Designing a minibinder for an anti-sigma factor antagonist

The site on this anti-sigma factor antagonist from Labedaea rhizosphaerae poses a mixed chemical problem. Leucines and phenylalanines lie among charged side chains and loops with exposed backbone. A binder has to cover the greasy parts while giving any polar group it buries a replacement for the water it loses.

The target sequence: MPDELSRQLVTVAVPRGHGRRRVSEQVIDLSETLLTVQRESRDDALVLRFEGQVDILSAPKMRTELDAAITEADETLVADLTGLTFLGSVGIAELMRVQQQSDAGNIHFVVVAPQFIRRLLDLTGVSSTLDVRATEGDVRA

The starting design, a 91-residue minibinder: MVRERARASIKRYAESIGVDDSVIDFAVENVREKLDSYGSLEPVIEELARRLFEENNPDGFYDYEEYDYDYEFADDFVFDVLNFVLMLEDQ

Backbone model:
């Protein structure tokens, strides 16, 4: 293997890093146009509002924003996904990682999602692990 | 536009695991069929895992640990395809 850095691939960003890597080195430049994230502070909650697509290109941006937010939240962190048109498996991995961190830090992590994402999470069984809501107004202790 | 961007996200993951457009089309059709029939997605995942495993092991040597990884990649891919199909239904 002549270049270990060029072989650091999607499998590291996706929690399955064994055996196969096909990620183009030029894909990093596209992540800035695929996903936008707005931060909004409210009383006892910190809200991240995501718009666009979360896939292998943009998941690192999602991760960076969530990592910063979980360290700054007081009681509640809200991931507002209602502006997403796609939430890939890599994005689910980031939400699950943040759930574990929030449990450790006594932060209530809430995911607000559009109908197709809520259906996706229900059908795949992921919703049993996350606190998933249809609207921000449903956020309760 | 939204459809095209979502399909591009699927294609990027497919390329990262060695899956081409014909396999994407197969997956979309079969996921849609299973949703319409209230069927399990497991057969779709298994067929894709089998294809990935055969591509990674052309001489037929079976390694259970490698098959588990191919199954996990197939599961993730089917998840992405389901995401796309559900998004289209909400349009």

All structures here are computed, and the binding outcomes are predictions drawn from them, not measurements. Each step makes a substitution in the best binder so far, called the parent, and is judged against it.

1. What is the effect of E89H on binding? Prediction: strongly negative. In the parent, E89 on the binder's fourth helix forms a salt bridge with target R119. With histidine, the model finds no convincing complex. A shorter, mostly uncharged side chain is presumably a poor partner for arginine.

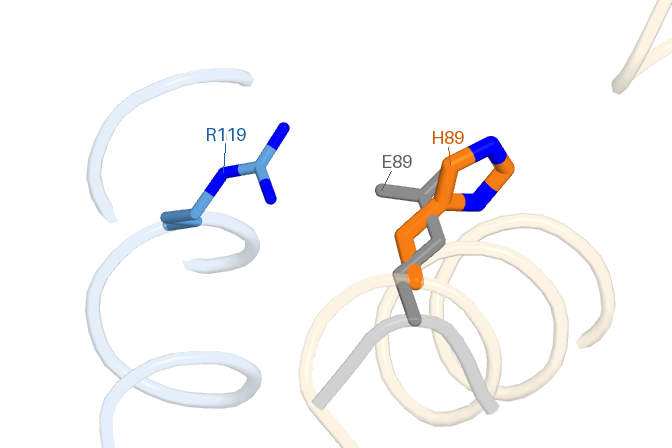
E89H beside target R119, with the old side chain in gray, the new one in orange and target residues in blue. Here and below, any dashes link polar atoms that lie close in one sampled model; only those that persist from model to model count as bonds in the text.

2. Would E55W disrupt binding? Prediction: yes, binding is weakened. Binder E55, on the third helix, has no lasting contact with the target, yet swapping its charge for a large aromatic ring leaves the binding mode uncertain. The contacts do not explain why.

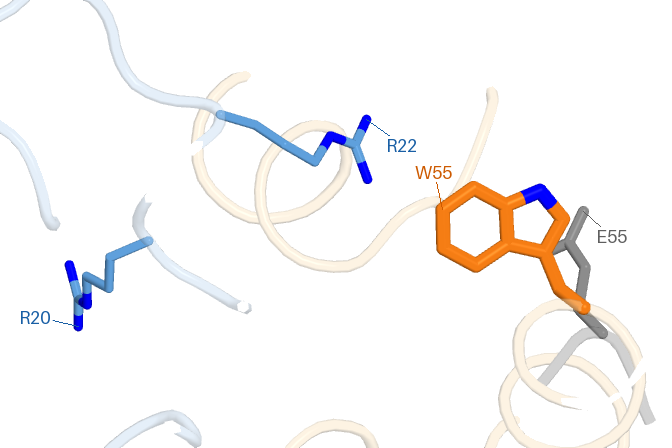
E55W with target R20 and R22.

3. Would I10M tighten or loosen the grip on the target? Prediction: loosen it considerably. I10, on the binder's first helix, rests against target F86, and the methionine variant cannot be placed reliably. Both residues are hydrophobic, so isoleucine's compact, branched shape may be what matters.

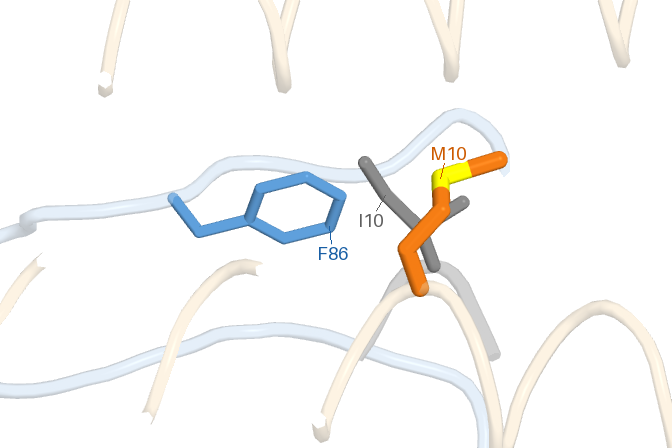
I10M laid onto the parent's pose, with target F86.

4. Is S9Q a neutral change for binding? Prediction: no, it is very detrimental. S9, also on the first helix, hydrogen-bonds to target D55 and fits against both D55 and F86. Glutamine can donate hydrogen bonds too, but gives no dependable complex, perhaps because it is too long for the space.

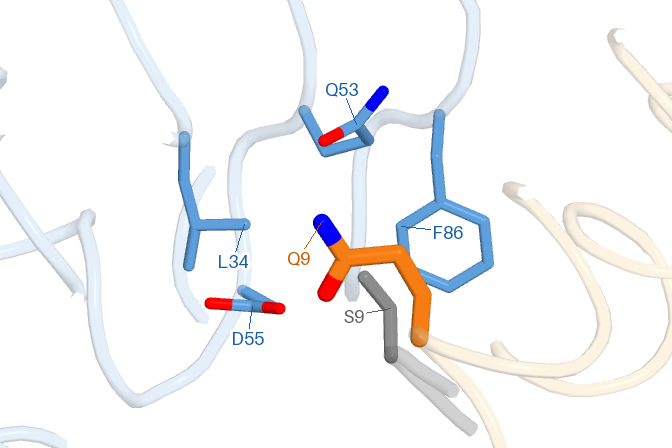
S9Q laid onto the parent's pose, near target Q53, D55 and F86.

5. Does S16E make this a weaker binder? Prediction: yes, much weaker. S16, further along the first helix, only grazes target I56, and with glutamate the model cannot settle on an arrangement. A longer, charged side chain may be unwelcome beside that hydrophobic residue.

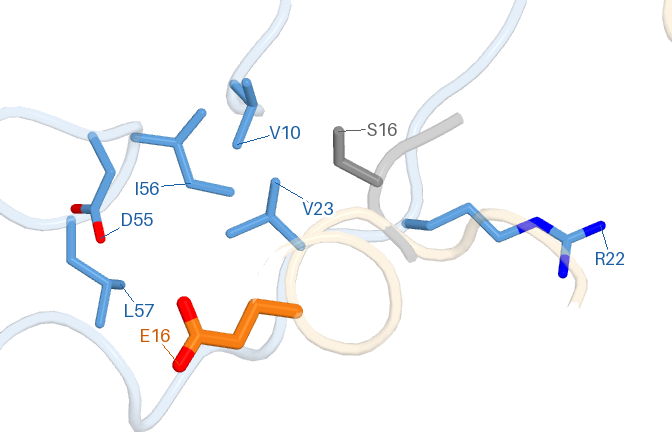
S16E laid onto the parent's pose, near target D55, I56 and L57.

6. What does N56D do to binding? Prediction: the effect is strongly negative. Binder N56, on the third helix, makes no consistent target contact. Aspartate keeps its shape and adds a negative charge, yet the modelled complex becomes unreliable. No lost contact accounts for this.

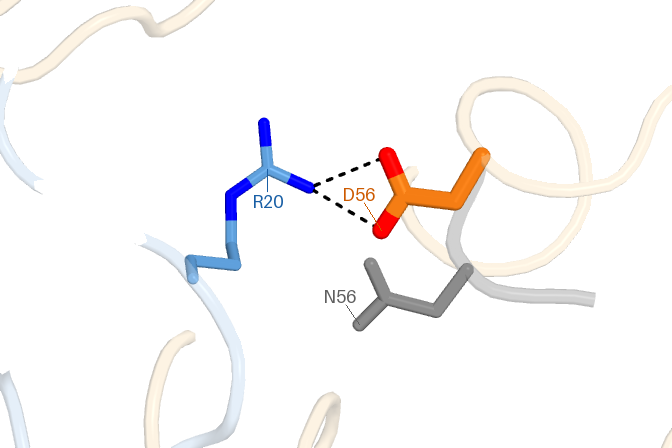
N56D with target R20.

7. Would M87E disrupt binding? Prediction: yes, severely. M87, on the binder's fourth helix, lies against target F116, whereas the glutamate variant has no well-defined position. The likely cost is putting a water-loving carboxylate where a nonpolar chain covered an aromatic ring.

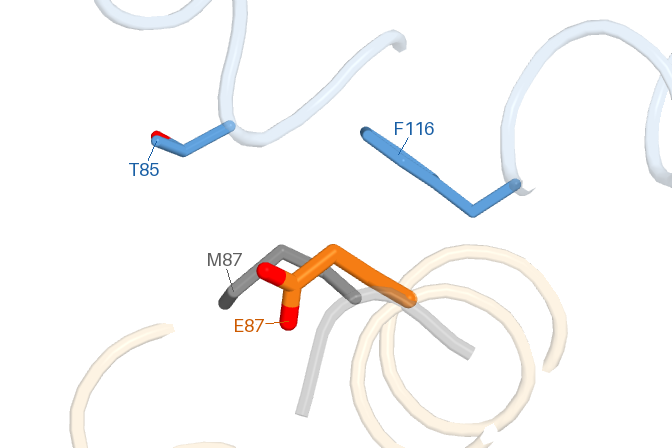
M87E with target T85 and F116.

8. Would S16A tighten or loosen the grip? Prediction: neither, likely. Alanine brushes target I56 just as serine does. Together with S16E, this suggests that the hydroxyl is dispensable and that glutamate's size or charge is the trouble. The starting design remains the parent.

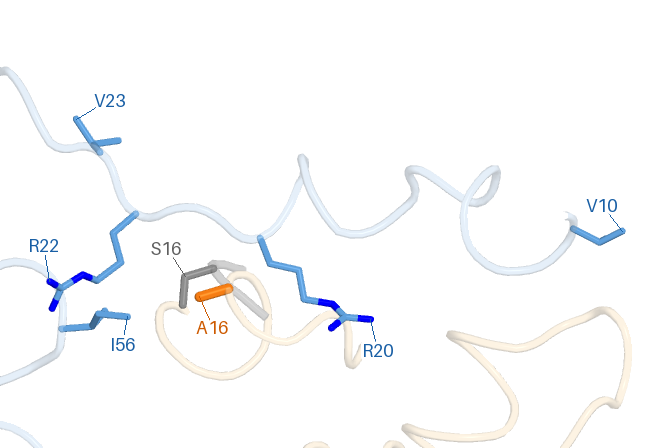
S16A with target I56 and nearby V10, R20, R22 and V23.

9. Is F79A neutral as far as binding goes? Prediction: no, it is beneficial. F79, on the fourth helix, presses against target G88, S89, I92, L120 and T124. Alanine only skims S89, L120 and T124, and the binder shifts. Burying a ring usually helps, but this one may keep the rest of the helix from seating well. F79A is carried forward in the new parent.

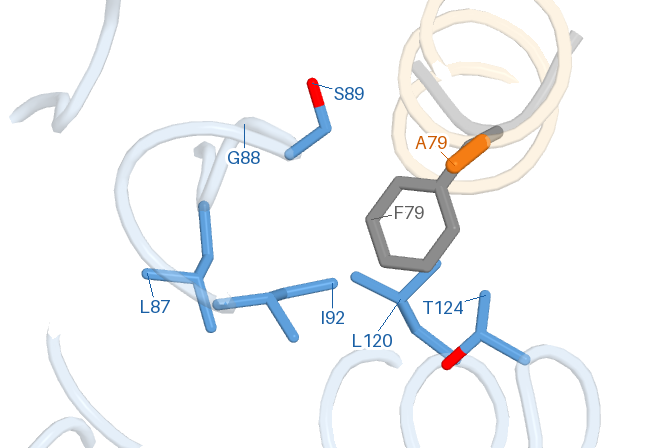
F79A with target G88, S89, I92, L120 and T124.

10. Does S9M weaken the binder? Prediction: yes, greatly. Methionine cannot reproduce serine's hydrogen bond to target D55, and no trustworthy complex emerges. Since polar glutamine also fares badly, the gap beside target D55 and F86 probably calls for something small.

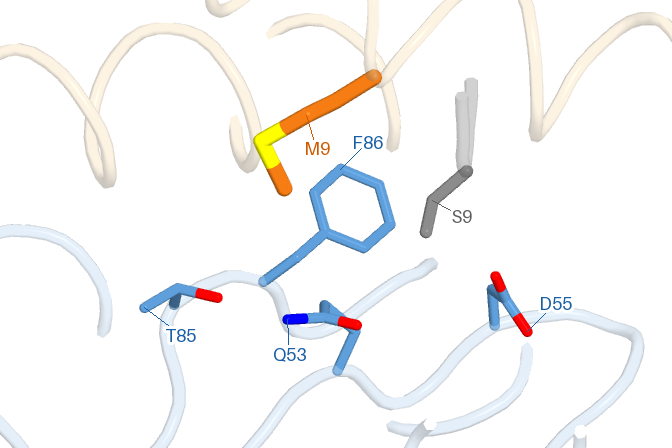
S9M laid onto the parent's pose, near target D55 and F86.

11. What is the effect of L82K? Prediction: strongly negative for binding. L82, on the fourth helix, nestles against target L120 and L123. With lysine the binder's placement is in doubt, plausibly because these leucines offer a charged amine nothing in exchange for its water.

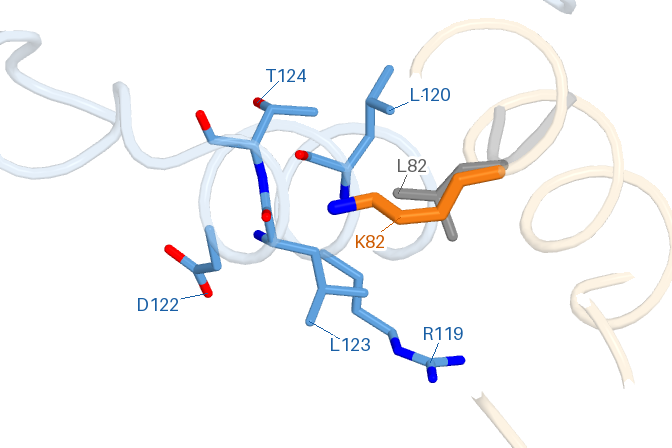
L82K laid onto the parent's pose, near target R119, L120 and L123.

12. Would L82F disrupt binding? Prediction: yes, badly. Phenylalanine keeps the position hydrophobic, yet it too yields no convincing complex. Greasiness alone seems insufficient: target L120 and L123 apparently suit leucine's size and shape better than a broad, rigid ring.

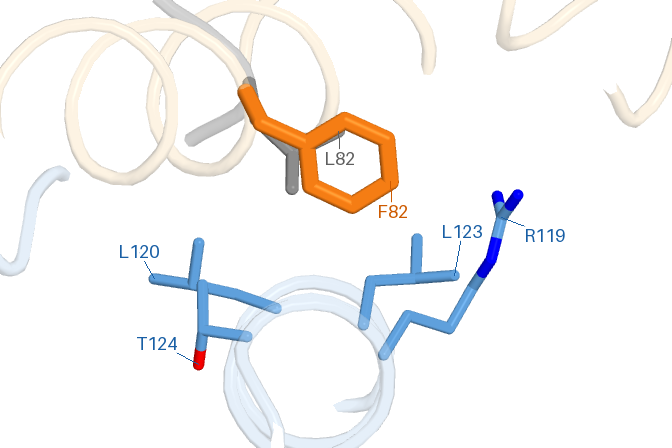
L82F laid onto the parent's pose, near target L120, L123 and T124.

13. Would D80N tighten or loosen the grip? Prediction: loosen it sharply. D80, on the fourth helix, sits against target F86 and hydrogen-bonds to both the side chain and backbone of target S89. The asparagine variant finds no clear binding mode. Replacing a carboxylate oxygen with an amide nitrogen removes the charge and turns an acceptor into a donor, which probably spoils that pairing.

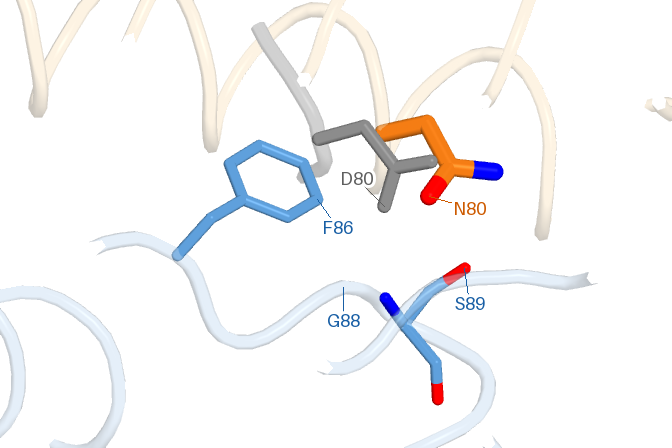
D80N laid onto the parent's pose, with target F86, G88 and S89.

14. Is L35F a neutral change? Prediction: no, it is highly detrimental to binding. L35, on the binder's second helix, makes only glancing contact with target R119 and L123, and phenylalanine leaves the complex unresolved. The ring might crowd the interface or the binder's own helices, but such light contacts cannot settle it.

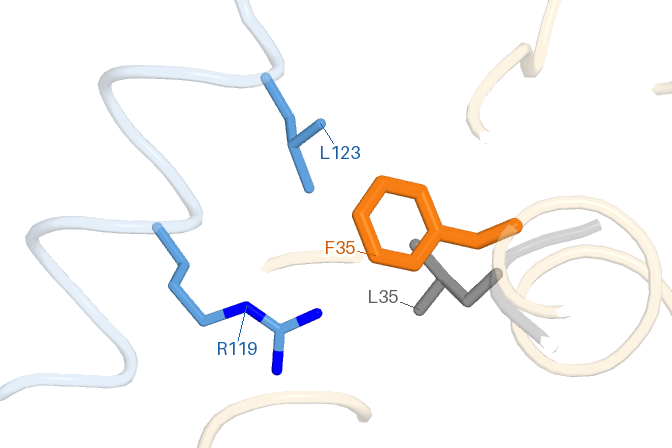
L35F laid onto the parent's pose, with target R119 and L123.

15. Does I10Y make this a weaker binder? Prediction: yes, far weaker. Tyrosine could in principle stack on target F86, which isoleucine touches in the parent, but the model offers no reliable placement. As with methionine, a longer side chain seems to fit this spot poorly.

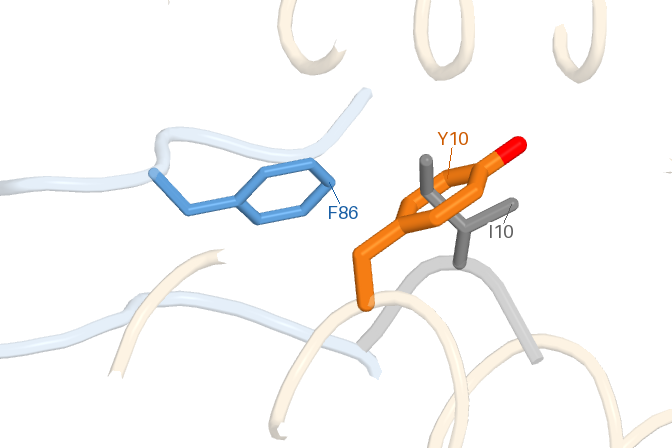
I10Y laid onto the parent's pose, with target F86.

16. How does A6P affect binding? Prediction: very negatively. A6 lies within the first helix and lightly touches target F86 in this parent. The proline variant has no credible docked position. Proline lacks the backbone NH that helices rely on, so it may distort the stretch carrying binder S9 and I10.

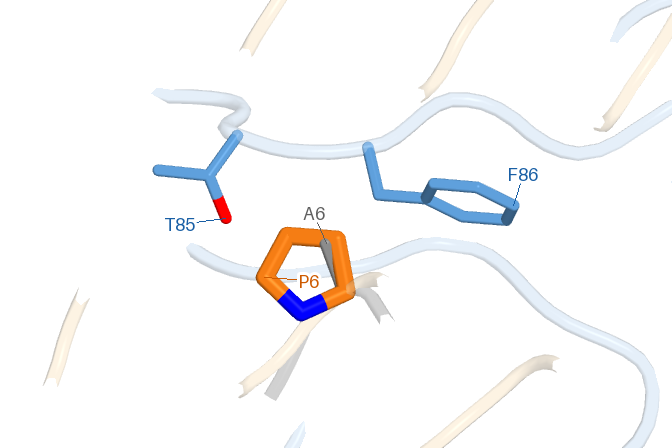
A6P laid onto the parent's pose, with target T85 and F86.

17. Would N83S disrupt binding? Prediction: no, it greatly enhances binding. N83, on the fourth helix, contacts target F86 and L120 and hydrogen-bonds to the backbone of target L87. Serine keeps all of these while the binder shifts, so no new partner at this position explains the gain. Possibly the shorter side chain makes the same bond with less crowding. N83S joins F79A in the parent.

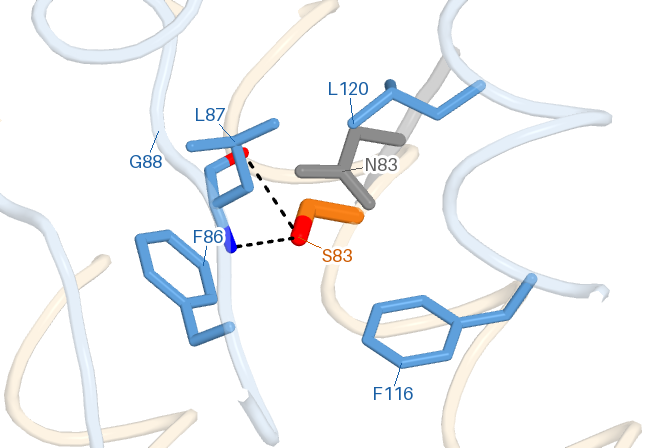
N83S with target F86, L87 and L120.

18. Would I17V tighten or loosen the grip? Prediction: loosen it a great deal. Neither isoleucine nor valine at this first-helix position keeps in contact with the target, but the binder moves. The contacts give no explanation, though losing a methylene group could alter the binder's internal packing. The parent is kept.

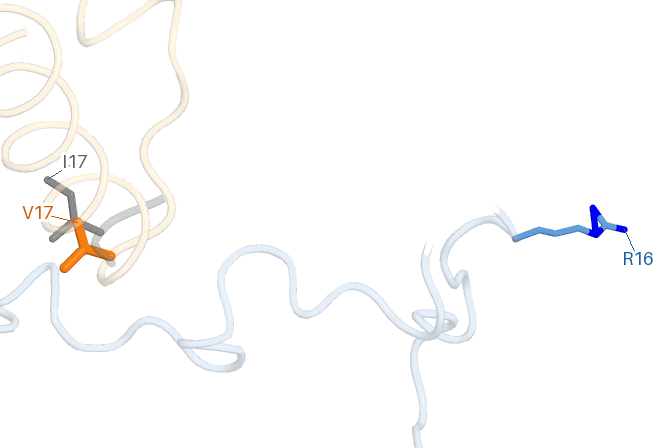
I17V with target R16.

The best design overall is F79A/N83S, with a confidently modelled interface and much better predicted binding than the start.

Its sequence: MVRERARASIKRYAESIGVDDSVIDFAVENVREKLDSYGSLEPVIEELARRLFEENNPDGFYDYEEYDYDYEFADDFVADVLSFVLMLEDQ

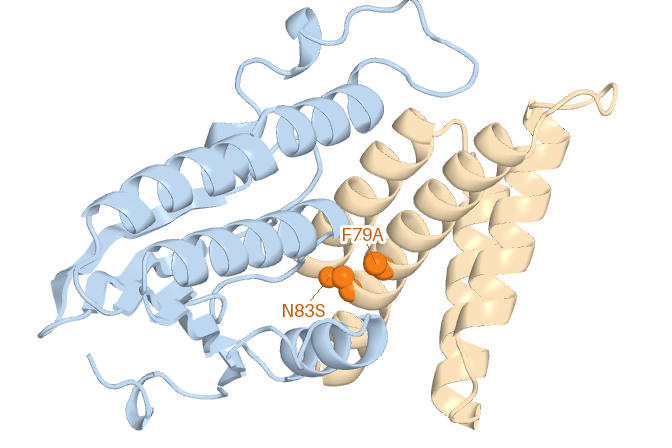
The final complex, with the target in pale blue, the binder in pale orange and the side chains that differ from the start as orange spheres.

So what does this target want? The predictions favor an interface carried by the binder's first and fourth helices, with closely fitted nonpolar side chains: I10 against target F86, L82 against target L120 and L123, and M87 against target F116. They also favor specific polar partners: S9 for target D55, D80 for target S89, and E89 for target R119. Binder R12, L86 and D90 add modelled contacts, although no step tests them.

Along the fourth helix, the predictions prefer less bulk in places, with alanine at 79 and a serine at 83 that still bonds to the target's backbone. Position 16 accepts serine or alanine. They disfavor longer side chains at binder positions 9 and 10, aromatic rings at 35 and 82, charges at 16, 82 and 87, loss of the acids at 80 and 89, and proline at 6. Even binder I17, E55 and N56, which make no steady target contact, do better in the models than the replacements tried.